The surface that this antibody covered on its target, a type 11 methyltransferase from Thiothrix, was made up of part of a helix, several stretches of strand and the neighbouring loops. It mixed nonpolar side chains with charged ones and exposed backbone groups. The antibody was an Fv, a pair of heavy-chain and light-chain variable domains. Nothing described here was measured: every structure and every effect on binding is a prediction.

The target sequence was: MFYKTLYPLYRKTGASTYFRKRRFDLIREMLALTPGQRVLEVGCSSGIDFMQFADQYQVMGVDVRDVPKVCDFPFRQLNAKSLPWPDRHFDAVVSIGVLEHIQPIDTLCAVTAEIRRVAKRFCVIVPSNGTWIEPHTWVPWWQLRGQHTKPPCAFELNYFSDEAWLQFPGFLDAVTKRYWHVPGVQNLMILG

The starting antibody was: VH: QVQLQQSGAELSKPGASVKMSCKASGYIFTFIRMHWIKQRPGQGLEWIGYIKPRLDKTEYNQNFKDKATLTADKSSSTAYMELSSLTSEDSAVYYCARSIQGLDYWGQGTTLTVSS VL: DIQLTQSPSSLAVSAGDNVTMSCKSSQSLLKEAYLEQFLAWYQQKPGQSPKLLIYWASTRESGVPDRFTGSGSGTDFTLTISRVQVEDLAIYYCHQSLKGNTFGGGTKLEIK

Residues are numbered sequentially along each chain, not by an antibody numbering scheme. Each mutant was compared with the parent, the best design available at that point.

The first mutation, light-chain Y34I, fell in CDR-L1. The tyrosine lay against target Gln58, Val59, Met60 and Pro74, and hydrogen-bonded to the backbone of Val59, while its own backbone bonded to target Trp85. The change was predicted to be severely damaging. No reliable complex emerged, so new contacts could not be assigned. A short, β-branched side chain probably could not fill the space occupied by a flat ring.

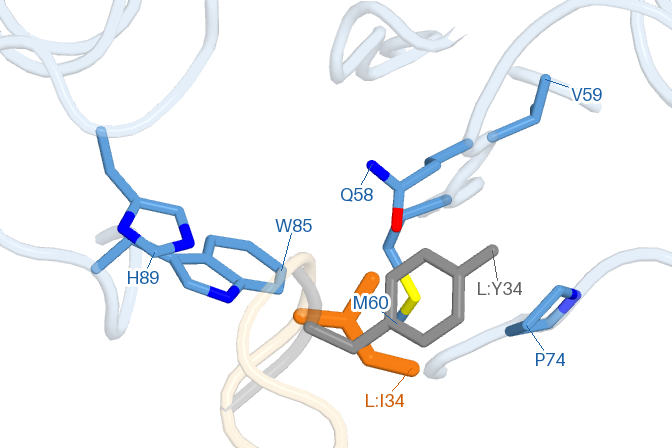
Light-chain Y34I beside target Gln58, Val59, Met60, Pro74, Trp85 and His89, with the old side chain in gray, the new one in orange and target residues in blue. The close-ups each come from a single predicted structure, whose polar contacts are dashed; a bond that most other predictions lack is treated as absent in the text.

Heavy-chain Q101N was then combined with light-chain E32D+Y34F+E36T. Heavy-chain Gln101 only grazed target Lys69 and residues 73 to 75. Light-chain Glu32 bonded through its backbone to target His89, Tyr34 sat as before, and Glu36 formed a salt bridge with target Arg76. This combination, too, was predicted to be severely damaging. Heavy-chain Asn101 gained a hydrogen bond to the backbone of target Phe75, but light-chain Asp32 lost the His89 bond and Thr36 reduced the salt bridge to a hydrogen bond. Light-chain Phe34 kept the ring contacts without the Val59 bond, and heavy-chain Phe31 lost a backbone hydrogen bond to target Asp72. The weakened polar contacts may have been responsible, but no single mutation could be blamed.

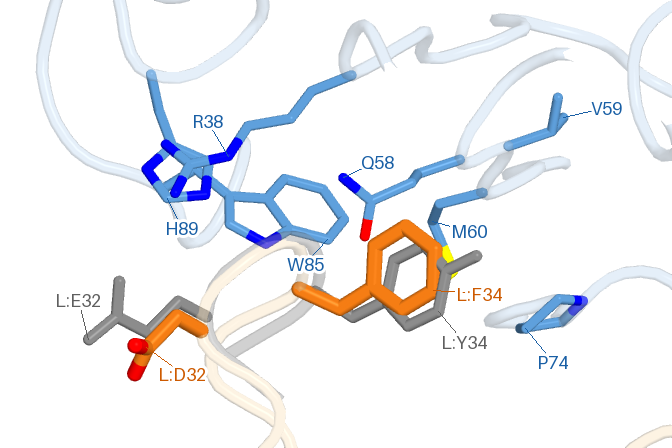
Light-chain E32D+Y34F with target Arg38, Gln58, Val59, Met60, Pro74, Trp85 and His89.

Heavy-chain L55I altered a CDR-H2 leucine that rested against Asp55 of the target helix. It was predicted to be tolerated, with no clear gain, and the parent was kept. Isoleucine made only slight contact with the aspartate, and the backbone bond from heavy-chain Phe31 to target Asp72 disappeared. Contact between a hydrocarbon side chain and an acidic residue presumably contributed little to begin with.

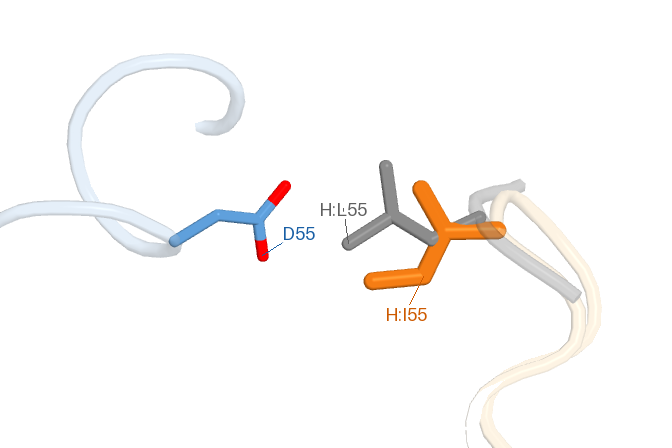
Heavy-chain L55I next to target Asp55.

Heavy-chain R33G removed a CDR-H1 side chain that lay against target Asp72, formed a salt bridge with it and hydrogen-bonded to its backbone. The deletion was predicted to be tolerated, though it did not displace the parent. Glycine kept only the bond from its own backbone to Asp72, and the Phe31 backbone bond in the same loop was again lost. The salt bridge appeared dispensable, perhaps because pairing charges barely repays the cost of stripping water from them.

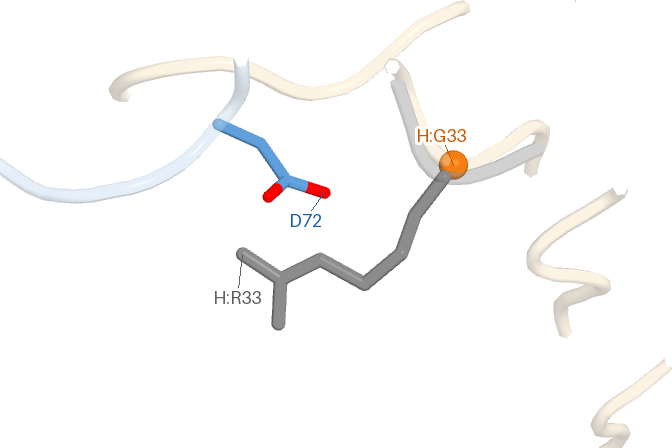
Heavy-chain R33G next to target Asp72.

At the start of the same loop, heavy-chain I28F replaced an isoleucine that scarcely reached target Val70. This mutation was predicted to be advantageous, and the mutant became the parent. The phenylalanine made firm contact with Val70, while heavy-chain Phe31 traded that valine for target Gln52 and gave up its backbone bond to Asp72. The longer side chain probably covered nonpolar surface that isoleucine had left exposed.

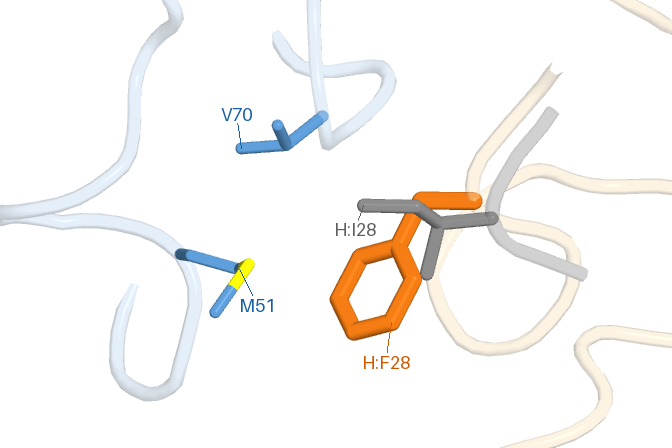
Heavy-chain I28F with target Met51 and Val70.

The next mutant carried heavy-chain F28L+I32F+L55A and light-chain L35Y. In the parent, heavy-chain Phe28 touched target Val70, Ile32 touched Val70, Cys71 and Asp72, and Leu55 touched Asp55. Light-chain Leu35 nestled against target Trp85, Pro86 and His89. The set was predicted to be damaging. The antibody adopted a different pose, with heavy-chain Phe32 against target Pro169, Leu28 and Ala55 just brushing target Arg117 and Asp173, and light-chain Tyr35 making no lasting contact. Resizing so many nonpolar side chains probably spoiled the original fit, although their separate effects were unknown.

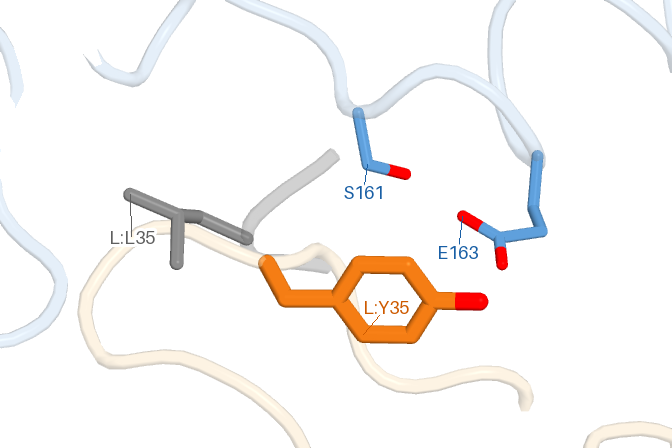
Light-chain L35Y in superimposed parent and mutant, with target Ser161 and Glu163.

Heavy-chain R33H returned to the arginine that met target Asp72 through its backbone, its side-chain surface and its charge. Histidine was predicted to be severely damaging, and no dependable pose was found. Loss of charge was an unlikely explanation, since glycine had been tolerated in the earlier parent. A rigid ring close to the backbone may instead have crowded the site or distorted the loop.

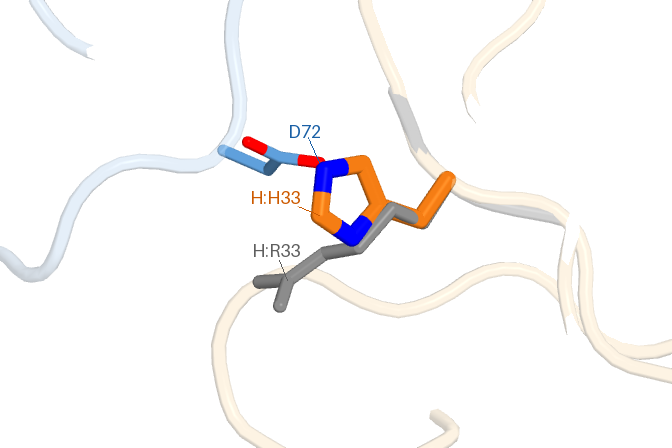
Heavy-chain R33H, superimposed on the parent complex, with target Asp72.

Heavy-chain F28L+F31S+R33F was tested together with light-chain Y34N. The heavy-chain positions had contacted target Val70 (Phe28), Met51, Gln52 and Cys71 (Phe31), and Asp72 (Arg33), while light-chain Tyr34 lay across the Gln58 to Met60 strand and Pro74. The prediction was that this mutant would be severely damaging to binding, and it yielded no trustworthy complex. A ring at heavy-chain 33 and loss of the ring at light-chain 34 both echoed earlier setbacks, but neither was isolated here.

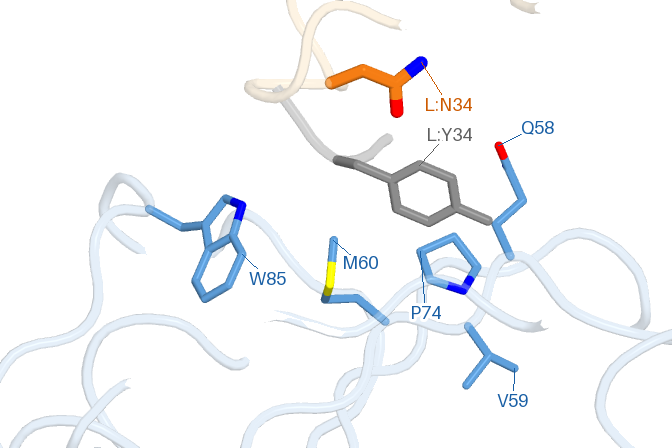
Light-chain Y34N, superimposed on the parent complex, with target Gln58, Val59, Met60, Pro74 and Trp85.

Heavy-chain R33K offered another substitute for the arginine paired with target Asp72. Lysine was predicted to be tolerated, without an advantage that would justify keeping it. It preserved the backbone hydrogen bond and the salt bridge, though it lay less closely against the aspartate. Taken with glycine and histidine, this suggested that the position accepted a flexible side chain, or none, more readily than a ring.

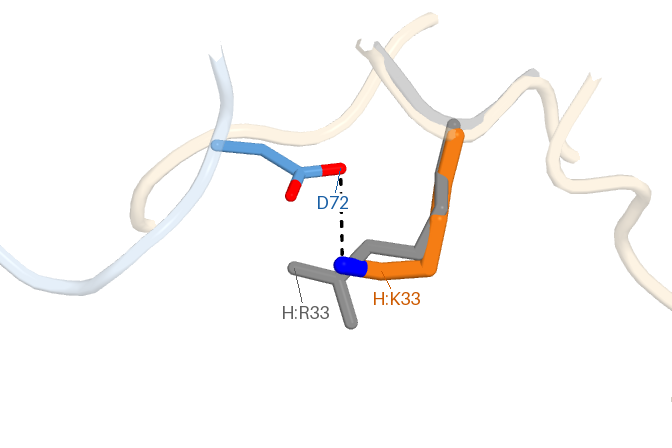
Heavy-chain R33K next to target Asp72.

Another mutant joined heavy-chain R33P+L55Y to light-chain K31L+Y34F. Heavy-chain Arg33 and Leu55 had engaged target Asp72 and Asp55, respectively. Light-chain Lys31 by then only skimmed target Gln58, and Tyr34 retained its usual contacts. Together the mutations were predicted to be severely damaging, leaving no credible pose. Proline was a plausible culprit, because it restricts the backbone and lacks the amide hydrogen that could bond to Asp72, but the other mutations may have contributed.

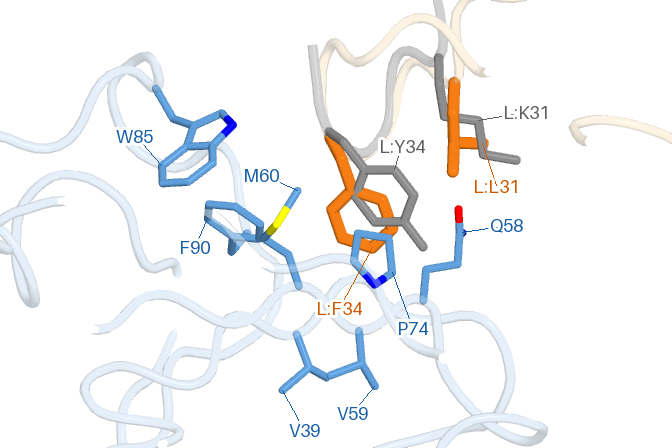
Light-chain K31L+Y34F with target Val39, Gln58, Val59, Met60, Pro74, Trp85 and Phe90.

Heavy-chain I32R placed a long, charged side chain where isoleucine had rested on target Val70, Cys71 and Asp72. The effect was predicted to be severely damaging. Arginine formed hydrogen bonds to the backbone of target Lys69 and Cys71, but the isoleucine's close contacts were gone. Heavy-chain Arg33 also lost its backbone bond and close fit to Asp72, and Phe31 left target Gln52. The new bonds apparently did not compensate for losing a compact nonpolar contact and disturbing its neighbours.

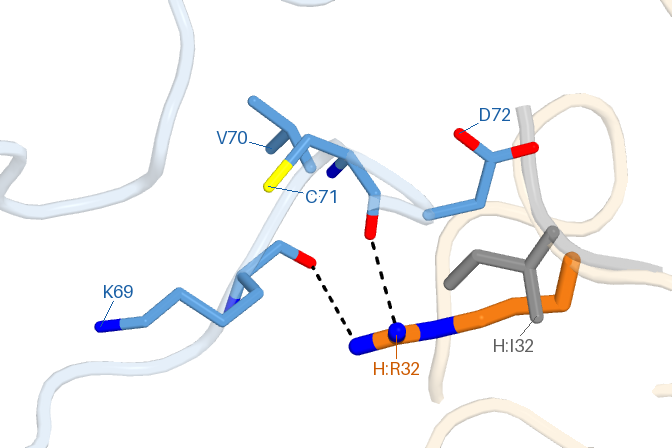
Heavy-chain I32R with target Lys69, Val70, Cys71 and Asp72.

Heavy-chain F31G deleted the ring that contacted target Met51, Gln52 and Cys71. It was predicted to be advantageous and was carried forward into a new parent. Glycine itself made only glancing contact with target residues 70 to 72, and heavy-chain Ile32 slipped off Val70. However, heavy-chain Arg54 and Gln101 gained hydrogen bonds to the backbone of target Met51 and Phe75, respectively. The bulky ring may have kept the surrounding loops from settling, despite its own contacts.

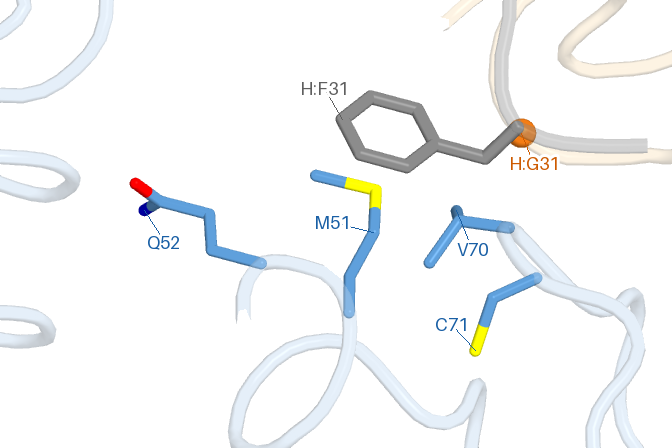
Heavy-chain F31G with target Met51, Gln52, Val70 and Cys71.

Light-chain A33G trimmed an alanine that fitted against target Arg38 and Gln58 and bonded through its backbone to His89. Removing the methyl group was predicted to be damaging. The antibody took up another pose, in which the glycine had no persistent contact with the target. The methyl probably filled a small space and helped hold CDR-L1 in shape, whereas glycine allows more backbone freedom.

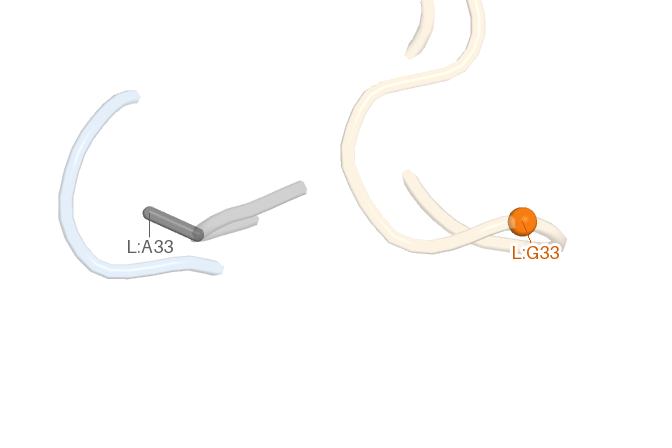
Light-chain A33G in superimposed parent and mutant, with no target residues drawn.

Heavy-chain T30A+L55I+I100L was combined with light-chain Y34F. Heavy-chain Thr30 had no regular target contact, Leu55 touched target Asp55, and Ile100 touched Lys69 and Asp72. Light-chain Tyr34 still made its ring contacts and its bond to the backbone of target Val59. This mutant was predicted to be advantageous and became the parent. Heavy-chain Ala30 stayed clear of the target, and Ile55 and Leu100 kept their predecessors' partners. Light-chain Phe34 lost only the Val59 bond. Heavy-chain Gly31 gained a backbone-to-backbone bond with target Asp72, while Gln101 lost its bond to Phe75. These modest shifts did not clearly explain the gain, and no one mutation could take credit. They did indicate that the tyrosine hydroxyl was dispensable in this setting.

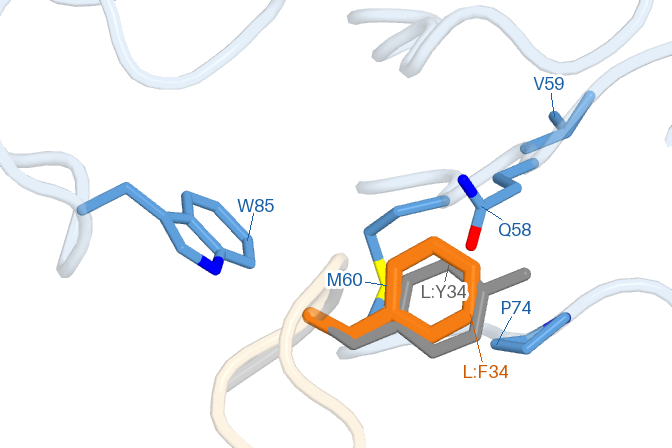
Light-chain Y34F with target Gln58, Val59, Met60, Pro74 and Trp85.

Heavy-chain F28M exchanged a ring that now touched both target Met51 and Val70 for a flexible chain. Methionine was predicted to be tolerated but no better, so phenylalanine stayed. It kept the Val70 contact and lost that with Met51, suggesting that nonpolar reach toward the valine mattered more than aromatic character.

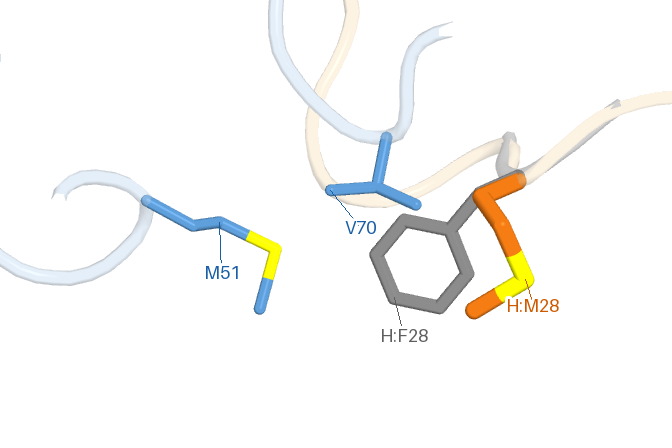
Heavy-chain F28M with target Met51 and Val70.

The best design overall carried heavy-chain I28F+T30A+F31G+L55I+I100L and light-chain Y34F. It was predicted to bind far better than the starting antibody, and its interface was modelled with confidence.

Its sequence was: VH: QVQLQQSGAELSKPGASVKMSCKASGYFFAGIRMHWIKQRPGQGLEWIGYIKPRIDKTEYNQNFKDKATLTADKSSSTAYMELSSLTSEDSAVYYCARSLQGLDYWGQGTTLTVSS VL: DIQLTQSPSSLAVSAGDNVTMSCKSSQSLLKEAFLEQFLAWYQQKPGQSPKLLIYWASTRESGVPDRFTGSGSGTDFTLTISRVQVEDLAIYYCHQSLKGNTFGGGTKLEIK

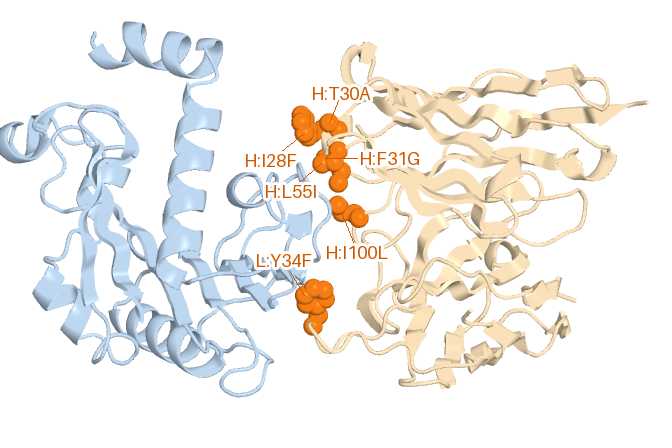
The final complex, with the target in pale blue, the antibody in pale orange and side chains that differ from the start as orange spheres.

On the light-chain side, the predictions favored an aromatic ring at position 34, lying over target Gln58, Val59, Met60 and Pro74, and alanine at 33 against target Arg38 and Gln58. Backbone bonds from this loop to target Trp85 and His89 persisted in the best design. So did the contacts of light-chain Leu35 with target Trp85, Pro86 and His89, and of Glu36 and Trp56 with target Arg76, although these residues were never changed singly.

On the heavy-chain side, the predictions favored a long nonpolar side chain at 28 to reach target Val70, glycine at 31, and a compact nonpolar residue at 32 beside target Cys71 and Asp72. Position 33 accepted arginine, lysine or glycine, each of which kept a backbone bond to Asp72. Leucine or isoleucine served at 55 and 100, while the unmutated Lys52 and Arg54 formed salt bridges with target Asp55. The changes to avoid were arginine at heavy-chain 32, a ring at heavy-chain 33, glycine at light-chain 33 and loss of the ring at light-chain 34.